# Side-chain substitutions in a nanobody against an SCP domain-containing protein

Our target is an SCP domain-containing protein from Alphaproteobacteria: MSRQWARRVLGVVLLASAPAIMGASDFTGRFEQRVLAAHNRERSALGIAPLRWDPALAASARLWAAHLSASGRFEHAPERADEPQGENLWAGTRGYYGLEAMVDGWVREKRYFRPGTFPHNSTTGRVEDVGHYTQLVWRETRRVGCALASGTREDVLVCRYSEAGNYIGERPF

Our starting nanobody, numbered sequentially rather than by an antibody scheme, is: QLQLVESGGGLVQAGGSMRLSCAASRNFGSLPVGWHRQAPGKQRELVAKISGDSTKYADSVKGRFTISRDNTKNTVYLQMNSLKVEDTAVYYCAAWRRRSLEAYWGQGTQVTVSS

Predicted starting complex, target first:
């Protein structure tokens, strides 16, 4: 009794090793917390109010992330479908990048950023070289919601923002 | 694509009122629309914008100018009251697709405020 049960109860170690660490609720909580913290680290460094998580924005992001993953396309959602929401997109090799690295890809655009009126914020002369950064640090933006979709070969992160940023004639901060 | 045509500009005396119209060739949808102005020798500046139900104004016009939208006519208006000589400029309507980073500008309408 004890010997067979001990070996089959050692199989119960599965309860402590795999599912407890990466349970669905733990993954979701860690996802939201990590993405939000990565945004707010940069905003805090600039003295800008932190973003708050918005489940409705996240649900909207999830729909678009699923679309991109299924279609293999990498493109922004039409504004008519998602207004009033800002949007940042990231794609890369599946499983190779952590969430912080994905957001840092947007934050690193700061090296081309110059203060001024949007869209004149890039030292390269191209606003698309800083456009993820300007949305991430947009002062009037208060809420964010994101979703990650894994395709065959790529992970896709979609973040949605409200109040939407990147408006011509305004300063990001 | 989306074409914008401003109208309603002209000569007005200081203290007067004027309404500018921005007619679009197709529905704006929920695109943000703004009025910008460029005075002689100055850079173009945002005067007012409307995005959904949200509006924003430059400090120099707050309380005097009102932006509004009529989706049934695909038109955005700028009501300008208590006009000052400093409001003299070419006024441009612009719609902005932030995600594709595309701006659509009208050709402008002159507003001249005389004392």
């Amino acid at each position: 009794m004890s010997r067979q049960w001990a070996r089959r109860v050692l199989g119960v170690v599965l309860l402590a090793s795999a599912p407890a660490i990466m349970g669905a609720s733990d993954f979701t909580g860690r996802f939201e917390q990590r993405v939000l913290a990565a945004h707010n680290r940069e905003r805090s460094a600039l003295g800008i109010a932190p973003l708050r998580w918005d489940p409705a924005l996240a649900a909207s992001a999830r729909l678009w992330a699923a679309h991109l993953s299924a279609s293999g396309r990498f493109e922004h959602a039409p504004e008519r479908a998602d207004e009033p929401q800002g949007e940042n997109l990231w794609a890369g090799t599946r499983g190779y990048y952590g969430l912080e690295a994905m957001v840092d890809g947007w934050v690193r655009e700061k090296r081309y950023f110059r203060p001024g009126t949007f869209p004149h914020n890039s030292t390269t002369g191209r606003v698309e070289d800083v456009g993820h950064y300007t949305q991430l640090v947009w002062r009037e933006t208060r809420r964010v919601g994101c979703a990650l979709a894994s395709g065959t070969r790529e992970d896709v992160l979609v973040c949605r923002y409200s109040e939407a940023g990147n408006y011509i004639g305004e300063r990001p901060f | 694509q989306l074409q914008l045509v401003e109208s309603g500009g002209g000569l007005v005396q200081a203290g007067g009122s004027m309404r500018l119209s921005c007619a679009a060739s197709r529905n704006f949808g929920s695109l943000p629309v703004g009025w910008h102005r460029q005075a002689p020798g100055k850079q173009r500046e945002l005067v007012a914008k409307i995005s959904g139900d949200s509006t924003k104004y430059a400090d120099s016009v707050k309380g005097r100018f009102t932006i509004s939208r009529d989706n049934t006519k695909n038109t955005v208006y700028l009501q300008m009251n208590s006009l000052k000589v400093e409001d003299t400029a070419v006024y441009y309507c612009a719609a902005w697709r932030r995600r594709s980073l595309e701006a659509y500008w009208g050709q402008g309408t002159q507003v001249t405020v005389s004392s």

The structures and binding effects we discuss are all computed, so experiments might tell a different story.

## R98G and R99E

We begin with two substitutions in CDR3, R98G and R99E. Binder R98 rests on target A164 and N166 and hydrogen-bonds to the G165 backbone. Binder R99 lies against target H76, E79 and E87, bonding to the backbone of A77 and Q85.

Predicted binding is reduced, and the candidate has no reliable pose. Glutamate may be repelled by the target's acidic residues, or glycine may loosen the loop, but we cannot separate the two.

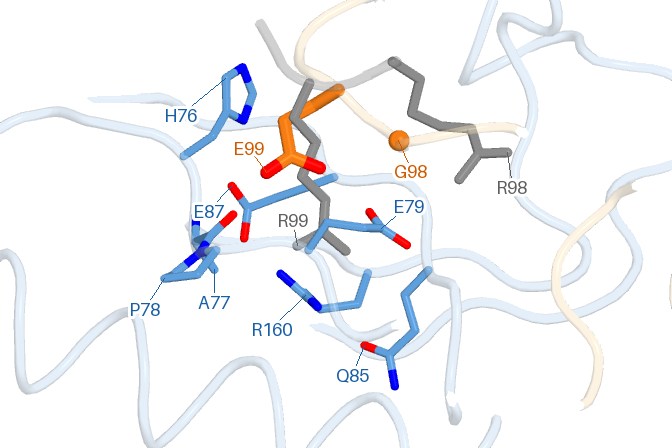
R98G and R99E, with old side chains in gray, new ones in orange, and target residues including H76, E79 and E87 in blue. In every panel, a dashed line is a polar contact in that particular model; the text follows the consensus of the predictions, so the two can differ.

## W96Y

W96Y changes a CDR3 tryptophan that touches target F118, N166, Y167 and I168 and hydrogen-bonds to the N166 backbone.

The substitution is predicted to weaken binding, so the starting sequence remains our working design. The tyrosine cannot be placed with confidence. Perhaps, in this setting, its smaller ring cannot replace what the indole supplies.

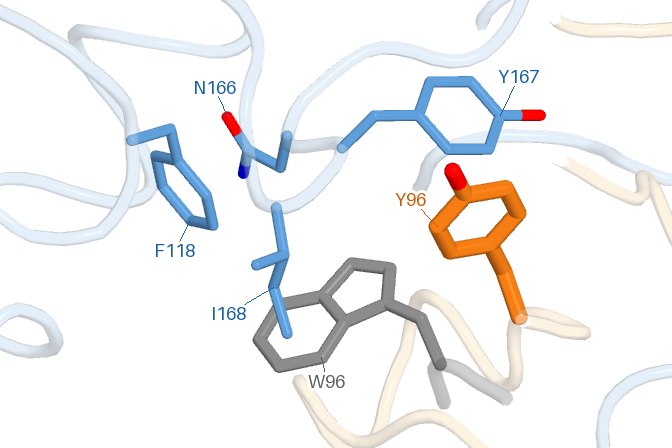
W96Y beside target F118, N166, Y167 and I168.

## R98V

Now consider R98V. Besides contacting target A164, G165 and N166, this arginine uses its backbone to hydrogen-bond to target E79.

Predicted binding is greatly improved, and this becomes the working design. Valine keeps the E79 bond and sits against target A164 and Y167, while binder L101 gains contact with target N166. The G165 bond disappears, which suggests that a compact, nonpolar fit matters more here than a long, flexible side chain's polar reach.

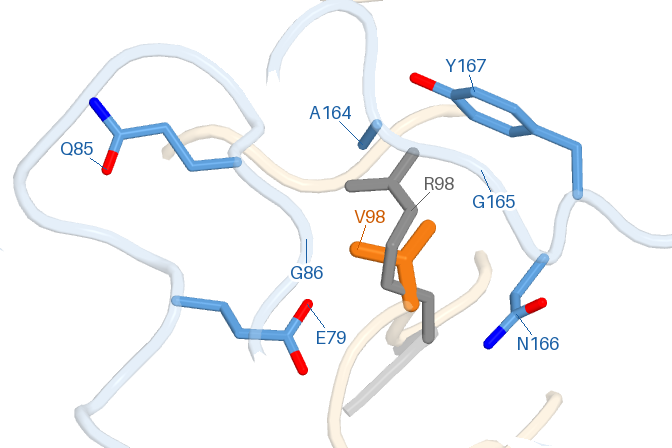
R98V among target E79, A164, G165, N166 and Y167.

## W96L

With V98 in place, W96L replaces the tryptophan that still meets target F118, Y167 and I168 and bonds to the N166 backbone.

This is predicted to be strongly deleterious. No dependable pose emerges, so we can only infer the cause: leucine is hydrophobic, but it offers neither a flat aromatic face nor a side-chain hydrogen bond.

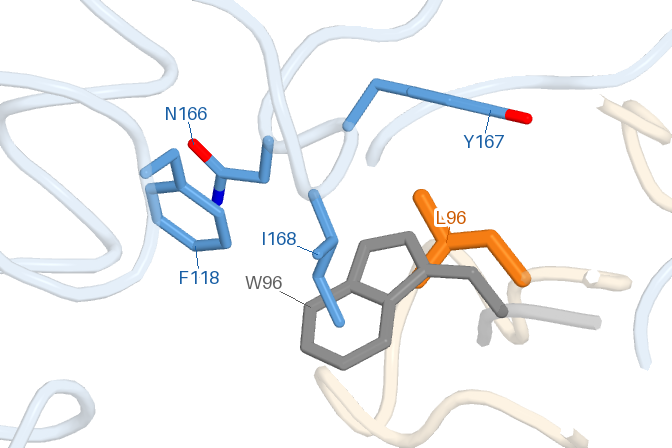
W96L with target F118, N166, Y167 and I168.

## W96Y and R99K

This candidate combines W96Y with R99K. Binder W96 lies on target F118, Y167 and I168. Binder R99 now bonds to the target backbone at A77, P78 and Q85, close to the like-charged target R160.

Predicted binding is essentially unchanged, and we keep neither substitution. Tyrosine retains Y167 and I168 but loses F118 and the bond to target N166. Lysine keeps the Q85 bond and forms a salt bridge with target E79. Both may be tolerated, or a gain from one may offset a loss from the other.

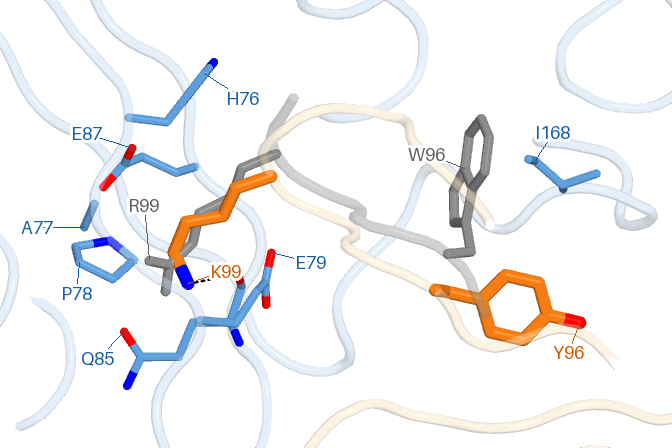
W96Y and R99K near target H76, E79, Q85, E87 and I168.

## R99S

R99S shortens the arginine that stretches along target H76, E79 and E87 and bonds to the surrounding backbone.

The change is predicted to impair binding. Serine hydrogen-bonds to E79, but the packing and the bonds to target A77, P78 and Q85 are gone. It is probably too short for this site, and it brings no charge to complement the glutamates.

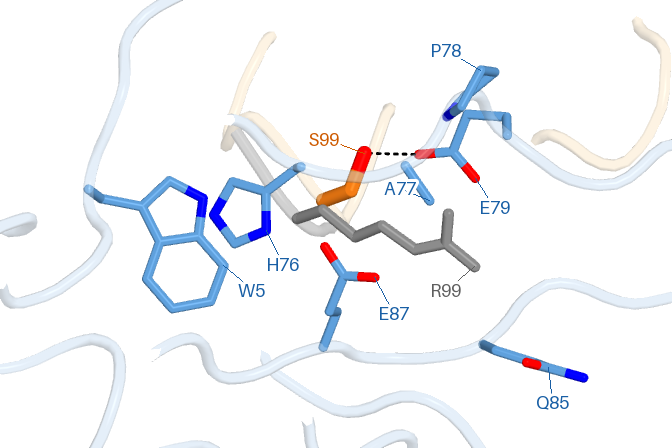
R99S amid target W5, H76, E79, Q85 and E87.

## R99N

R99N puts an amide in place of the same arginine, with its bonds to target A77, P78 and Q85.

Here too, predicted binding is reduced. Asparagine contacts target H76, G86 and E87 and bonds to the Q85 and E87 backbone, but it lets go of E79. Binder R97 and L101 also lose their contacts with target E79 and N166, respectively. A short, neutral donor apparently holds the loop less well.

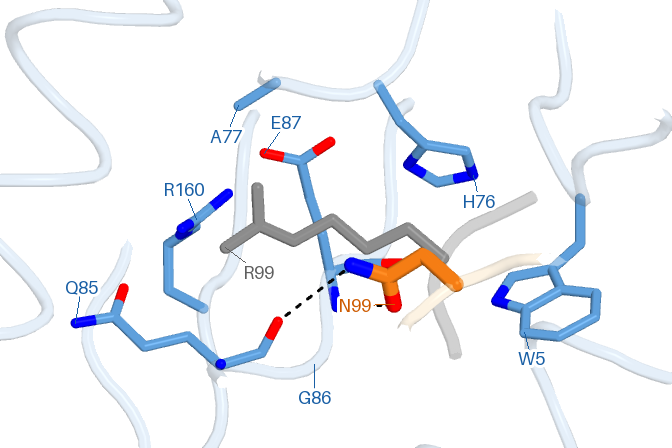
R99N near target H76, Q85, G86 and E87.

## S100R

One step along CDR3, S100R replaces a serine whose backbone hydrogen-bonds to target E79.

The substitution is predicted to be neutral, and the serine stays. Arginine only grazes target H76 and E79, so merely adding positive charge near an acidic residue seems to accomplish little.

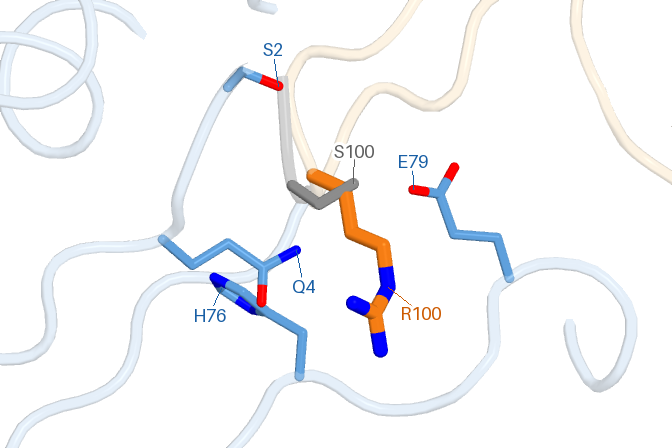
S100R with target S2, Q4, H76 and E79.

## R99Y

R99Y brings an aromatic ring to the site where arginine meets target H76, E79 and E87.

Tyrosine is predicted to weaken binding. It touches a broad surface, from target H76 to E79 and from Q85 to E87, and keeps the Q85 bond. That added packing probably cannot repay the lost charge and the lost bonds to A77 and P78.

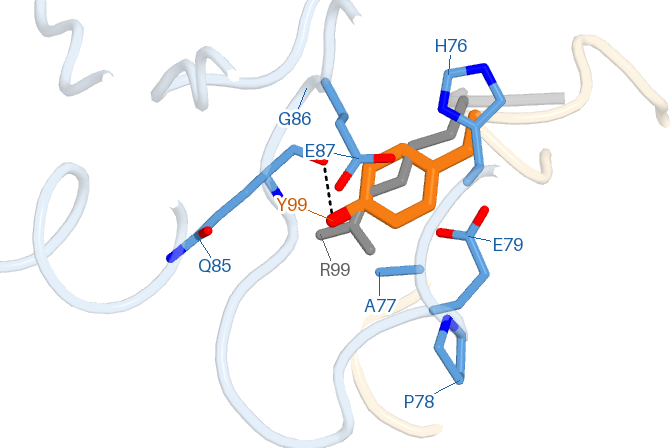
R99Y among target H76, A77, P78, E79, Q85 and E87.

## S51A

We move to CDR2, where S51A removes the hydroxyl of a serine that hydrogen-bonds to target Y167.

This is predicted to be beneficial, and A51 joins V98 in the working design. Alanine rests against Y167, and binder L101 picks up target W5. The serine's bond may not have repaid the cost of stripping water from its hydroxyl.

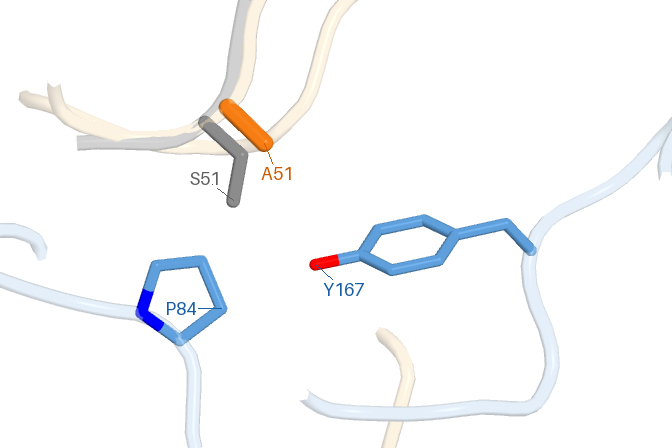
S51A beside target P84 and Y167.

## V98Y

V98Y enlarges the CDR3 valine that sits against target A164 and Y167.

Predicted binding is reduced. Tyrosine keeps both contacts, spreads onto target E79, P84, Q85 and G86, and bonds to the Q85 backbone. These contacts do not explain the loss, although the ring might crowd the neighboring binder R99, which also uses Q85.

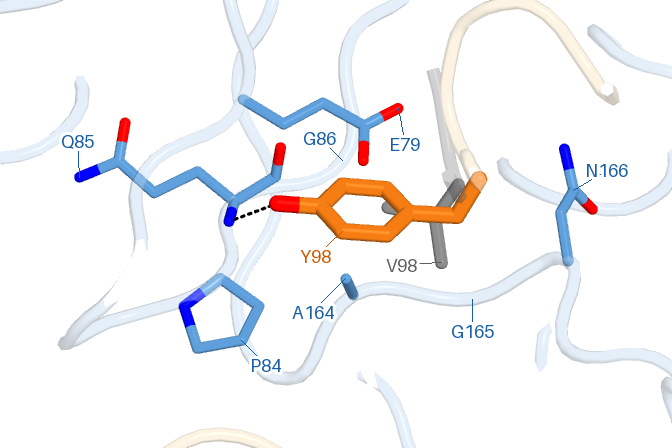
V98Y near target E79, P84, Q85, G86 and A164.

## K56R

In CDR2, K56R exchanges a lysine that forms salt bridges with target E140 and E170 and also leans on E170.

The exchange is predicted to impair binding. Arginine preserves both salt bridges but loses the close packing on E170. Lysine's slimmer shape may therefore matter along with its charge.

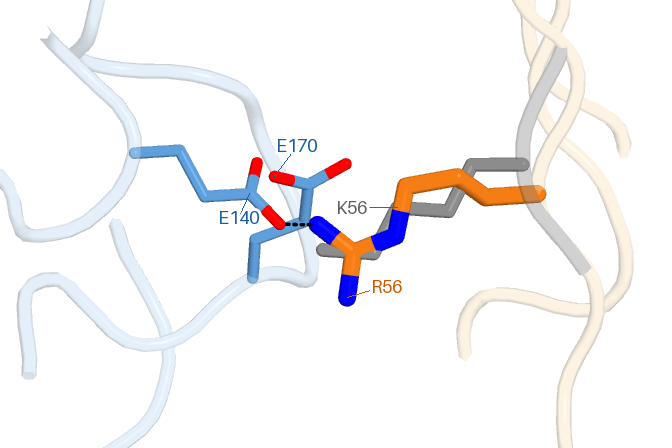
K56R with target E140 and E170.

## A51V and R99W

Here we pair A51V with R99W. The alanine touches target Y167, while the arginine bonds to the target backbone at A77, P78 and Q85.

Together they are predicted to weaken binding sharply. Valine adds target P84. Tryptophan covers much of the arginine's site but lacks its charge and its bonds to A77 and P78. The resemblance to R99Y makes tryptophan a plausible cause, though valine may contribute.

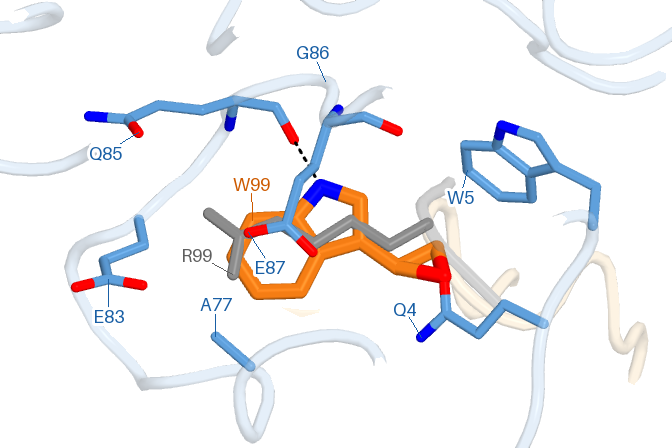
R99W among target W5, A77, Q85, G86 and E87.

## R97L

R97L alters another CDR3 arginine, one that lies against target E79.

Leucine is predicted to be deleterious. It still touches E79, but binder R99 loses its backbone bond to target W5 and its packing on R160, and binder L101 leaves W5. R97 may help through its charge or by positioning the rest of the loop.

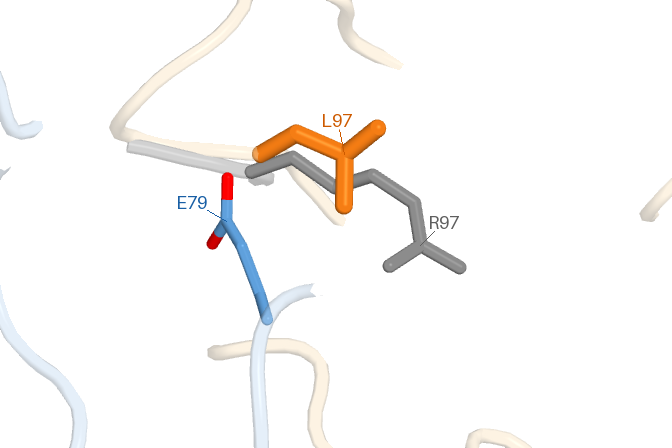
R97L next to target E79.

## P32A and W96Y

This candidate joins P32A in CDR1 with W96Y. The proline touches target P84 and Y167, and the tryptophan touches target F118, Y167 and I168 while bonding to N166.

Predicted binding is improved, and both substitutions enter the working design. Each new residue contacts only Y167, and binder A51 and R97 lose their packing on target Y167 and E79, respectively, so the contacts do not account for the gain. Perhaps the smaller pair lets the loops settle more comfortably. W96Y alone was unfavorable in the starting sequence, but the background has changed, and we cannot credit either substitution separately.

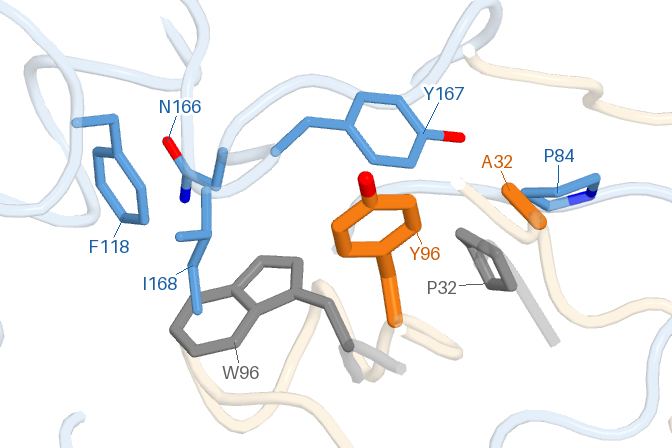
P32A and W96Y with target P84, F118, N166, Y167 and I168.

## S30I

Also in CDR1, S30I replaces a serine that touches target A81 and D82 and bonds to the A81 backbone.

Predicted binding is about unchanged, so we retain serine. Isoleucine gives up the bond and lies along the target loop from R80 to P84. Wider packing seems to balance the lost polar interaction.

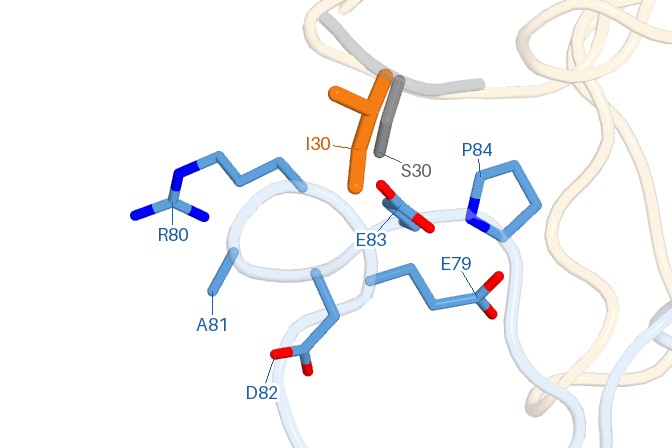
S30I along target residues E79 to P84.

## V98Y alongside A32 and Y96

We revisit V98Y in the current working design, where valine rests on target Y167 and its backbone bonds to target E79.

This time predicted binding is greatly reduced, and no trustworthy pose is obtained. We have no new contacts to inspect, but the result again suggests that this position suits a compact side chain.

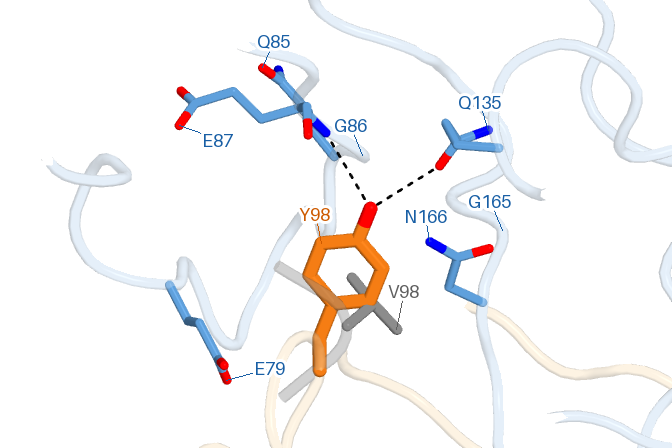
V98Y near target E79, Q85, G86, G165 and N166.

## S100Y

S100Y changes a CDR3 serine that now only brushes target E79.

The candidate is predicted to be neutral and is not carried forward. Tyrosine lies against target H76 and bonds to its backbone, while binder L101 gains target G131. As with S100R, the side chain here seems to matter little, even when it finds contacts.

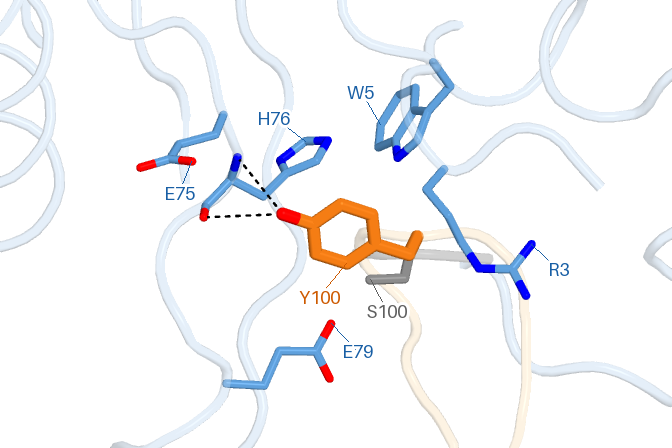
S100Y with target R3, W5, E75, H76 and E79.

## P32A, S51A, W96Y and R98V together

The best design in the series carries these four substitutions. Its modelled interface is confident, and its predicted binding is greatly improved over the start.

Its sequence is: QLQLVESGGGLVQAGGSMRLSCAASRNFGSLAVGWHRQAPGKQRELVAKIAGDSTKYADSVKGRFTISRDNTKNTVYLQMNSLKVEDTAVYYCAAYRVRSLEAYWGQGTQVTVSS

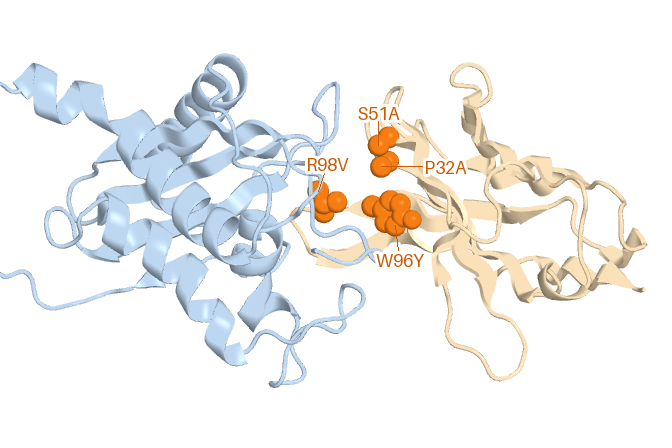
The whole final complex, with the target in pale blue, the binder in pale orange, and side chains that differ from the start as orange spheres.

So what does this target want from a binder? Around target Y167, the predictions favor small nonpolar side chains: valine at binder position 98, which brings the largest gain, alanine at 51, and alanine at 32 paired with tyrosine at 96. Position 96 appears to need an aromatic ring, with the choice depending on its neighbors.

Near the target's acidic residues, they favor positive charge. Binder position 99 suits a long basic side chain that reaches target E79, E87 and the nearby backbone, with lysine tolerated at least alongside W96Y. Arginine is preferred to leucine at 97. Binder K49 and K56 form salt bridges to target E170, and K56 also reaches E140. Binder L46, L101 and W105 supply further packing, though none is varied here, while positions 30 and 100 tolerate the substitutions tried.

The predictions argue against bulk at 98, leucine at 96, short or aromatic residues at 99, and arginine at 56. They also caution us against choosing a larger side chain simply because it touches more of the target.